The target is a YlxR domain-containing protein from Actinomycetes. The site lies mainly on two helical stretches and the loop leading into the first, and the binder is an antibody Fv, made of heavy-chain and light-chain variable domains.

Target sequence: MRTCVGCRQCRPAAELVRLVADTGVNPPVVVIDHRKTMSGRGAWLHPDPECLGLAVQRKAFVRAFRIGGLTVDSDLLMREIESVATQRGRHKPATEEQVAEDMSTP

Starting design: VH: QVQLVQSGAEVKKPGSSVKVSCKASGGSFDVYYISWVRQAPGQGLEYLGWILPILDYAKYNEKFKGRVTITADKSTSTAYMELSSLRSEDTAVYYCARHSSPYEDDNSRDYWGQGTMVTVSS VL: DVVMTQSPLSLPVTLGQPASISCRSSQSLLYSGIHTDLYWFQQRPGQSPRRLIYKISKLDSGVPDRFSGSGSGTDFTLKISRVEAEDVGVYYCMQFNFFSQTFGQGTKLEIK

In silico complex, binder last:
Amino acid sequence: MRTCVGCRQCRPAAELVRLVADTGVNPPVVVIDHRKTMSGRGAWLHPDPECLGLAVQRKAFVRAFRIGGLTVDSDLLMREIESVATQRGRHKPATEEQVAEDMSTP
Amino acid sequence: QVQLVQSGAEVKKPGSSVKVSCKASGGSFDVYYISWVRQAPGQGLEYLGWILPILDYAKYNEKFKGRVTITADKSTSTAYMELSSLRSEDTAVYYCARHSSPYEDDNSRDYWGQGTMVTVSS
Amino acid sequence: DVVMTQSPLSLPVTLGQPASISCRSSQSLLYSGIHTDLYWFQQRPGQSPRRLIYKISKLDSGVPDRFSGSGSGTDFTLKISRVEAEDVGVYYCMQFNFFSQTFGQGTKLEIK
């Protein structure tokens, strides 16, 4: 379970994407860690425009990563969210277990 | 209290364009989806697209891709929908709506504008 | 695109009796890696639409608890336990995700 820095709800990590600060560039930039293998502090976000918008409004990434000069590029992150959405939309289901019941009840 | 007020009715000729405005007041605007939905006389609801103003990011129903443009002005809390190359079958009431994503708390609620009648006739 | 098919399209009901409206999607709403929601809307005569239900079964704020939603996969149902005169109108289901947003055809609820 992880907390989305946008909507602040605690959800299974599989519903979220991990974001990290890429300090290999100057200035550092927030990126999606698609494989969940990048080092450093992580933040979690629903791959959803509204949750990104809330995180931007709240300056949640600056607060989470505590890195001077950190850049949050909303256009970049929206393109990455679109990529995640496209990839997940093509995914064939393996099984139908526990999906609709979980969707109907918090 | 959140309120969405739309621009007034319009009569247009085929081949022209229409731009409908939707001004939000009484609550936040920038962080919510602003959706556009239309309803032809005696017909059902049809979705046109949405914008998320804080990101300046819009997405459109494929049926209307190329003819619809949705924009927002954060400084005036106003969204716009422009439909080009108008045809008689575009005659409808056009609604804007503010809604949140499914990740909202149990107190979520949509808000709808009053609708804007657009009549396309020669 | 996902097609949402409602049944019935016309629903005459006696006051105080239950009503049930079916909505079927052409694709399972379960199999997306994208969060897909199922909404129900009410449109009273001469008014703008109003959302009643989100997440299949959750009532929006201010919606009477005589309304309920259920279903999964491809089959969804809106129920009104005791129809009141103010319930006259057209009811729409809708699927919503990042890629597409589709209404059903609508079901016109009338008092007999």

Numbering runs sequentially along each chain, not by an antibody scheme. All structures and effects on binding here are computational judgments, not measurements.

At the start, heavy-chain loops cover the target from Asp48 to Gln57, while light-chain Phe98 and Phe99 rest on the helix carrying target Ala85. This design is the current lead until another improves on it.

## Design 1

Changing heavy-chain leucine 52 to tryptophan and tyrosine 103 to phenylalanine gives a design predicted to bind far more weakly. In the current lead, Leu52 touches target Pro49, and Tyr103 lies against target Cys7, His46 and Cys51. The variant cannot be placed reliably. The bulky tryptophan may crowd the proline, but its effect cannot be separated from the loss of the tyrosine hydroxyl.

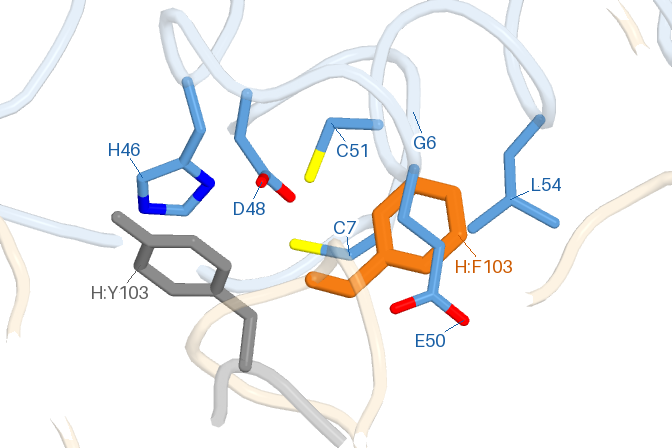
Heavy-chain tyrosine 103 (gray) to phenylalanine (orange), overlaid on the earlier pose, with target Cys7, His46 and Cys51 in blue. Dashes in these pictures mark polar contacts in a single prediction; the discussion ignores those that don't recur across predictions.

## Design 2

With heavy-chain valine 31 to serine and leucine 55 to alanine, the antibody is predicted to bind much more weakly. Val31 normally meets target Leu54 and Gln57, and Leu55 covers target Pro49, Leu52 and Gly53. No dependable binding arrangement emerges. Both changes remove nonpolar surface, and either could be responsible.

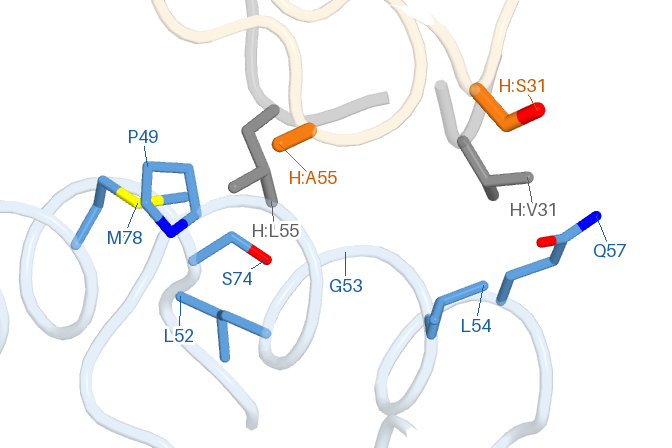
Heavy-chain leucine 55 to alanine and valine 31 to serine, with target Pro49, Leu52, Leu54 and Gln57.

## Design 3

Light-chain leucine 30 to valine leaves predicted binding about the same. The leucine rests on target Val99, whereas valine, in a shifted pose, only grazes target Gln98. This contact with the target's tail seems to contribute little, and the change is not kept.

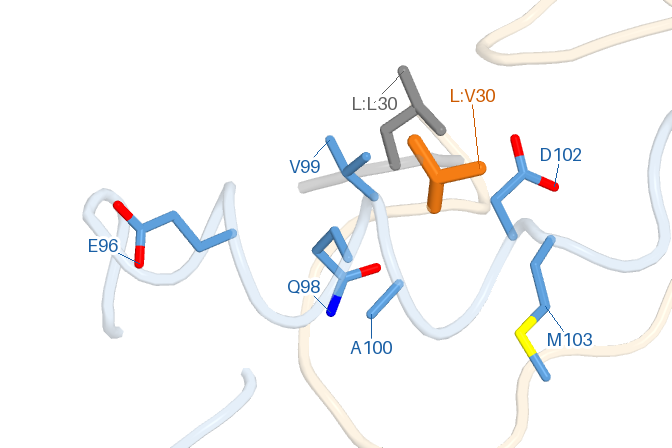
Light-chain leucine 30 to valine, near target Gln98 and Val99.

## Design 4

After heavy-chain isoleucine 54 to arginine, the Fv is predicted to bind far more weakly. Isoleucine sits against target Gly53 and Gln57, but the variant's position is uncertain. Glycine leaves a shallow patch on a helix, which probably suits a compact nonpolar group better than a long, charged one.

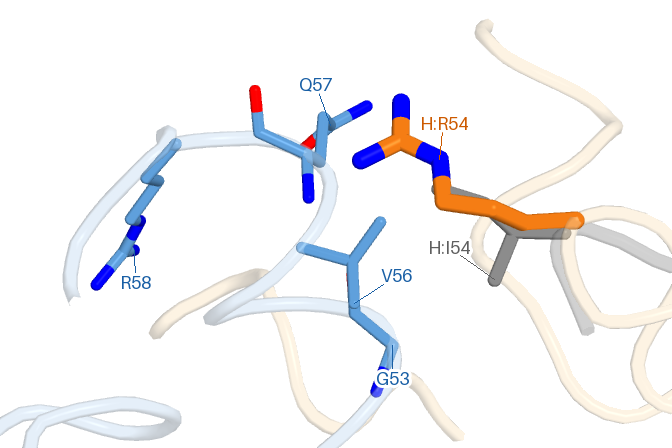
Heavy-chain isoleucine 54 to arginine, overlaid on the earlier pose beside target Gly53, Val56 and Gln57.

## Design 5

This design combines heavy-chain tyrosine 33 to aspartate with light-chain leucine 30 to phenylalanine, and is predicted to bind much more weakly. It yields no trustworthy pose. In the current lead, Tyr33 hydrogen-bonds to target Asp48 and leans on target Glu50, so an aspartate here could be repelled by both. The light-chain change, beside target Val99, may also contribute.

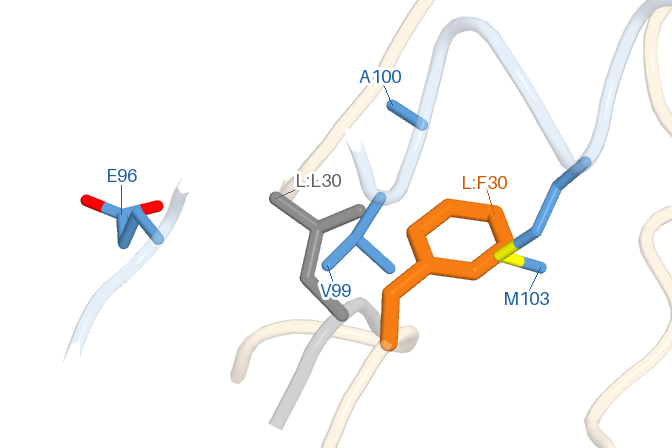
Light-chain leucine 30 to phenylalanine, overlaid on the earlier pose near target Val99 and Met103.

## Design 6

With heavy-chain tyrosine 103 to arginine, the antibody is predicted to bind more tightly. Arginine keeps the contacts with target Cys7 and His46, gives up target Cys51 and a backbone hydrogen bond to target Gln9, and forms a salt bridge with target Asp48. Pairing a positive charge with this acidic patch apparently outweighs the losses. This design becomes the current lead.

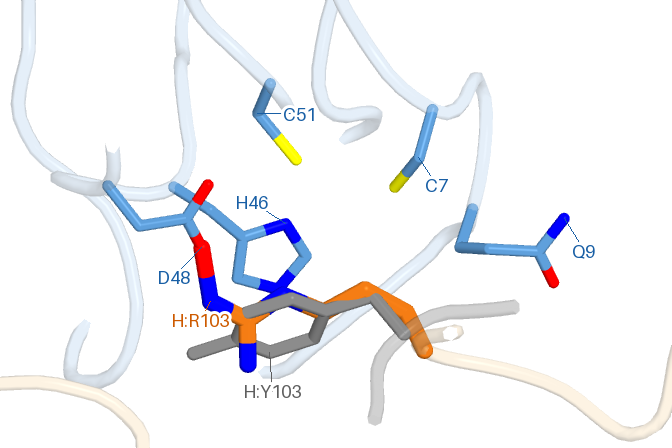
Heavy-chain tyrosine 103 to arginine, among target Cys7, His46 and Asp48.

## Design 7

Heavy-chain isoleucine 54 to valine, together with light-chain leucine 30 to phenylalanine, makes little difference to predicted binding. Valine retains target Gly53 and Gln57 but loses target Val56, which heavy-chain Leu55 picks up as the pose shifts. Light-chain position 30 hardly reaches the target with either side chain. Neither change is carried forward.

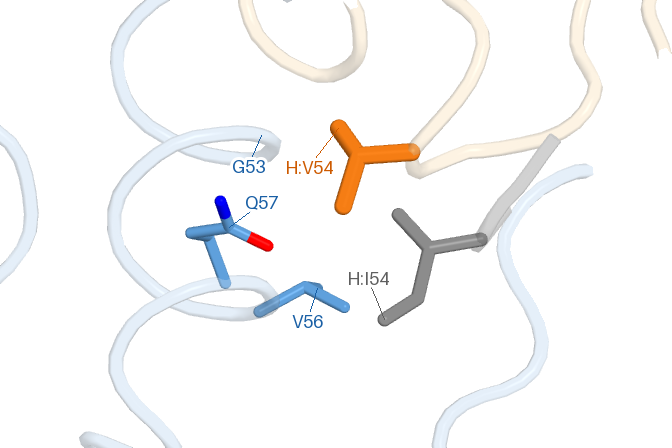
Heavy-chain isoleucine 54 to valine, with target Gly53, Val56 and Gln57.

## Design 8

Heavy-chain valine 31 to leucine and serine 101 to isoleucine give a design predicted to bind about as tightly as the current lead, which stays. Leu31 keeps target Gln57 but loses target Leu54. Position 101 retains its backbone hydrogen bond to target Glu50, suggesting that the serine hydroxyl is dispensable.

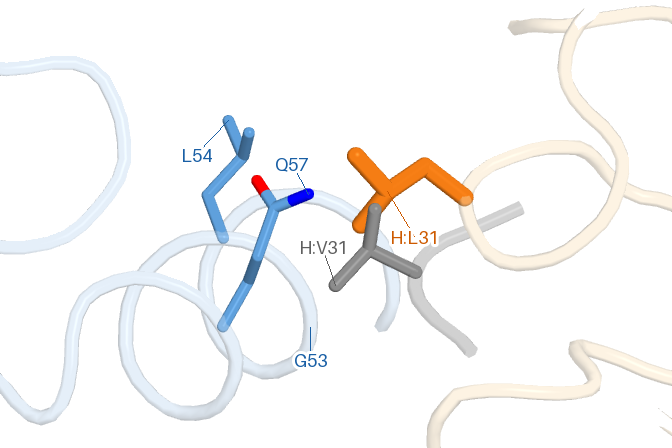
Heavy-chain valine 31 to leucine, beside target Leu54 and Gln57.

## Design 9

On changing heavy-chain valine 31 to lysine, the Fv is predicted to bind more weakly. The pose moves, and lysine touches target Gln57 but not Leu54. Leucine loses the same contact in design 8 without evident cost, so the likelier problem is lysine's charge or flexibility.

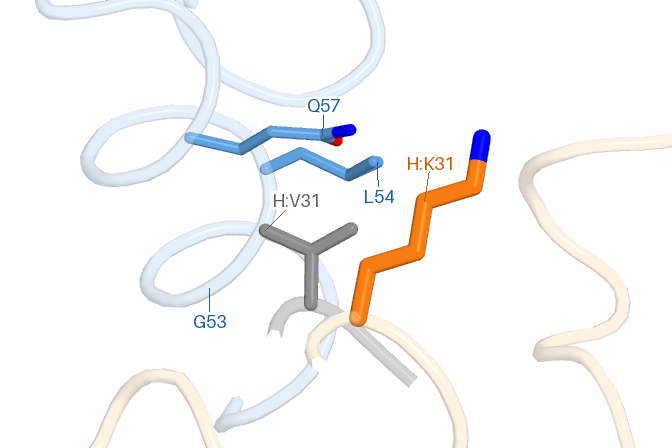
Heavy-chain valine 31 to lysine, with target Gly53, Leu54 and Gln57.

## Design 10

The design with heavy-chain leucine 55 to histidine is predicted to bind far more weakly. In the current lead, leucine nestles among target Pro49, Leu52, Gly53, Ser74 and Met78, bridging both helices. Histidine, in a shifted pose, still meets Leu52 and Met78 and hydrogen-bonds to the backbone of Pro49 and Gly53. Those bonds probably cannot repay the cost of burying a polar ring in a largely nonpolar pocket.

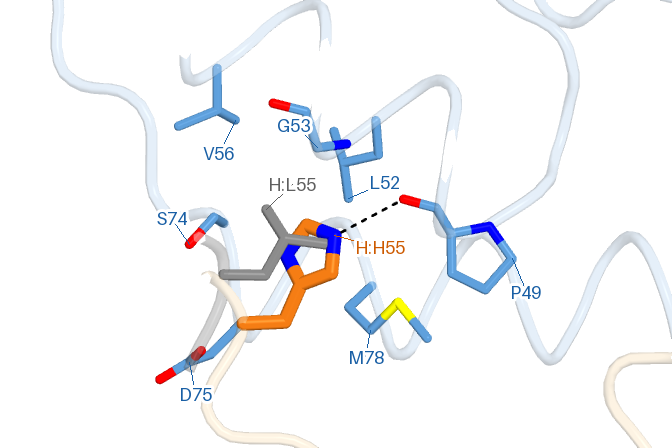
Heavy-chain leucine 55 to histidine, amid target Pro49, Leu52, Gly53 and Met78.

## Design 11

Light-chain tyrosine 31 to phenylalanine leaves predicted binding essentially unchanged. Tyrosine only brushes target Arg88 and Gly89, while phenylalanine settles against target Lys92 as the pose adjusts. The hydroxyl seems unimportant at this edge of the site, and the current lead stands.

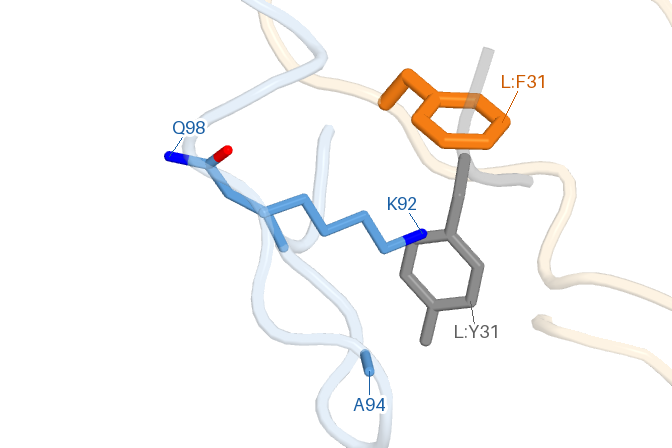
Light-chain tyrosine 31 to phenylalanine, near target Lys92, Ala94 and Gln98.

## Design 12

With heavy-chain valine 31 to isoleucine and light-chain isoleucine 34 to glycine, predicted binding holds roughly level. Ile31 keeps target Gln57 but not Leu54, and glycine gives up the contact with target Ala85. The pose also shifts, trading contacts elsewhere. The changes may each be neutral or may offset one another, and neither is kept.

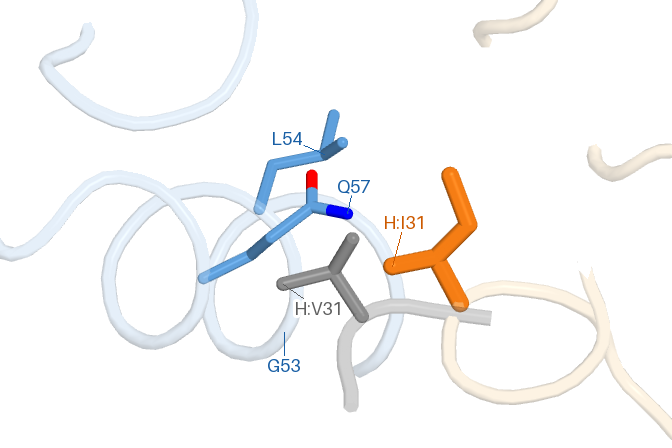
Heavy-chain valine 31 to isoleucine, beside target Leu54 and Gln57.

## Design 13

Heavy-chain isoleucine 54 to leucine produces an antibody predicted to bind much more weakly. Leucine keeps target Gly53 and Gln57 and loses Val56, but so does the tolerated valine. Here, however, the shifted pose also takes heavy-chain Tyr33 and Leu55 off target Pro49. Branching at the beta carbon, shared by isoleucine and valine, may help seat this loop.

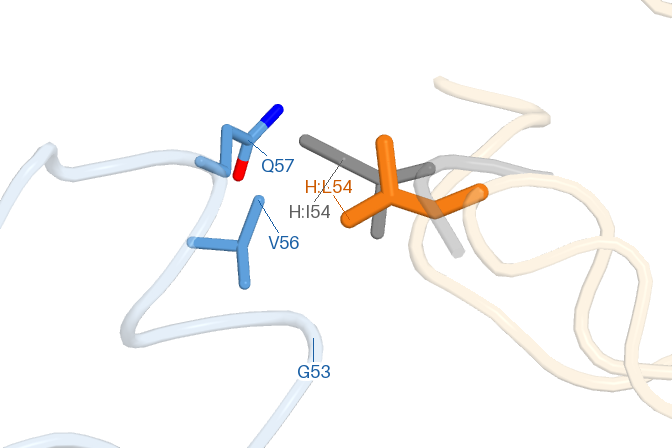
Heavy-chain isoleucine 54 to leucine, with target Gly53, Val56 and Gln57.

## Design 14

With heavy-chain serine 101 to glutamate, the design is predicted to bind more weakly. The backbone hydrogen bond to target Glu50 disappears, and heavy-chain Arg103 leaves target Cys7, His46 and Asp48 to pair with Glu50 instead. Adding a negative charge beside an acidic patch plausibly drives this rearrangement.

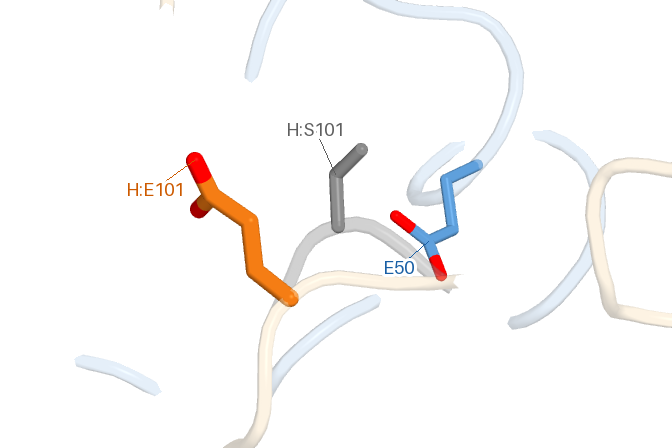
Heavy-chain serine 101 to glutamate, next to target Glu50.

## Design 15

Changing heavy-chain leucine 55 to methionine gives an Fv predicted to bind far more weakly. In a shifted pose, methionine keeps most of the pocket contacts, gaining target Val56 but losing target Pro49. Nonpolar character alone appears insufficient, and the pocket may need leucine's branched shape.

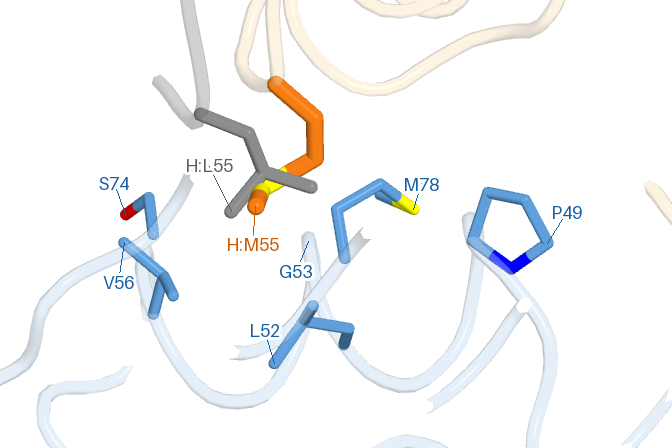
Heavy-chain leucine 55 to methionine, among target Pro49, Leu52, Val56 and Met78.

## Design 16

Combining heavy-chain valine 31 to isoleucine with heavy-chain glutamate 104 to serine, this design is predicted to bind more tightly. Ile31 keeps target Gln57 and loses Leu54, while position 104 only skims target Gln9 before and after. As the pose shifts, light-chain Phe98 gains target Asp48 and heavy-chain Tyr33 loses target Pro49.

These contacts do not clearly explain the gain. Removing a negative charge from the loop facing the acidic patch may help, but neither change is tested alone. Both pass into the current lead.

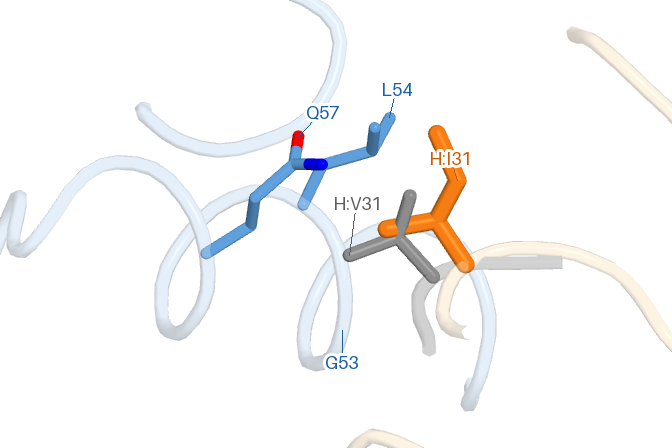
Heavy-chain valine 31 to isoleucine, with target Gly53, Leu54 and Gln57.

## Design 17

Heavy-chain isoleucine 54 to valine, now on its own, has no appreciable effect on predicted binding. The pose shifts, and valine again holds target Gly53 and Gln57 without Val56. This supports the idea that beta branching matters more than that extra contact. The current lead keeps its isoleucine.

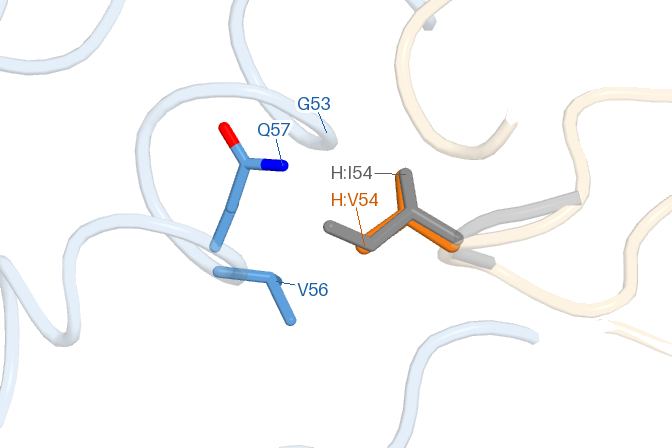
Heavy-chain isoleucine 54 to valine, alongside target Gly53, Val56 and Gln57.

## What the target wants

Design 16 is the best overall and is predicted to bind far more tightly than the start. It carries three heavy-chain changes: valine 31 to isoleucine, tyrosine 103 to arginine and glutamate 104 to serine.

Final design: VH: QVQLVQSGAEVKKPGSSVKVSCKASGGSFDIYYISWVRQAPGQGLEYLGWILPILDYAKYNEKFKGRVTITADKSTSTAYMELSSLRSEDTAVYYCARHSSPRSDDNSRDYWGQGTMVTVSS VL: DVVMTQSPLSLPVTLGQPASISCRSSQSLLYSGIHTDLYWFQQRPGQSPRRLIYKISKLDSGVPDRFSGSGSGTDFTLKISRVEAEDVGVYYCMQFNFFSQTFGQGTKLEIK

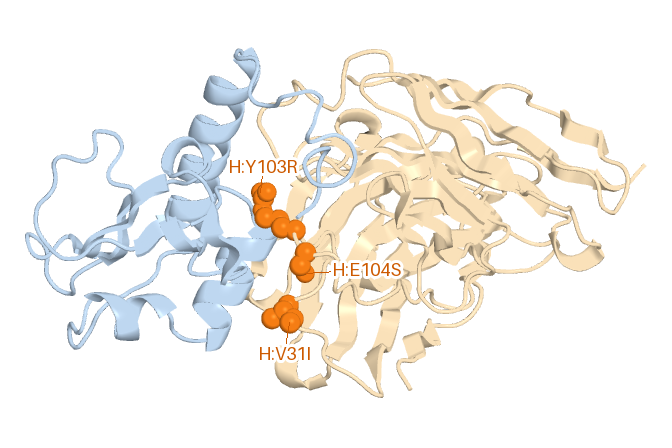
The final complex, with the target pale blue, the binder pale orange and the changed side chains as orange spheres.

The predictions favor a closely fitted nonpolar heavy-chain loop over target Pro49 to Gln57, with leucine at 55 and beta-branched isoleucine or valine at 54. At the acidic patch, they favor heavy-chain arginine at 103 to pair with target Asp48, an uncharged residue at 101 that preserves the backbone hydrogen bond to target Glu50, and possibly a neutral one at 104. Heavy-chain position 31 accepts aliphatic side chains.

In the final model, heavy-chain Trp50 and Leu52 also cover target Pro49, heavy-chain Tyr33 meets target Glu50, heavy-chain Lys59 pairs with target Glu82, and light-chain Phe98 and Phe99 lie on target Glu82 and Ala85, though none is tested individually. Light-chain positions 30 and 31 appear to matter little.

The predictions argue against heavy-chain lysine at 31, glutamate at 101, arginine or leucine at 54, and histidine or methionine at 55. At those last two positions, even a conservative change can sharply weaken predicted binding.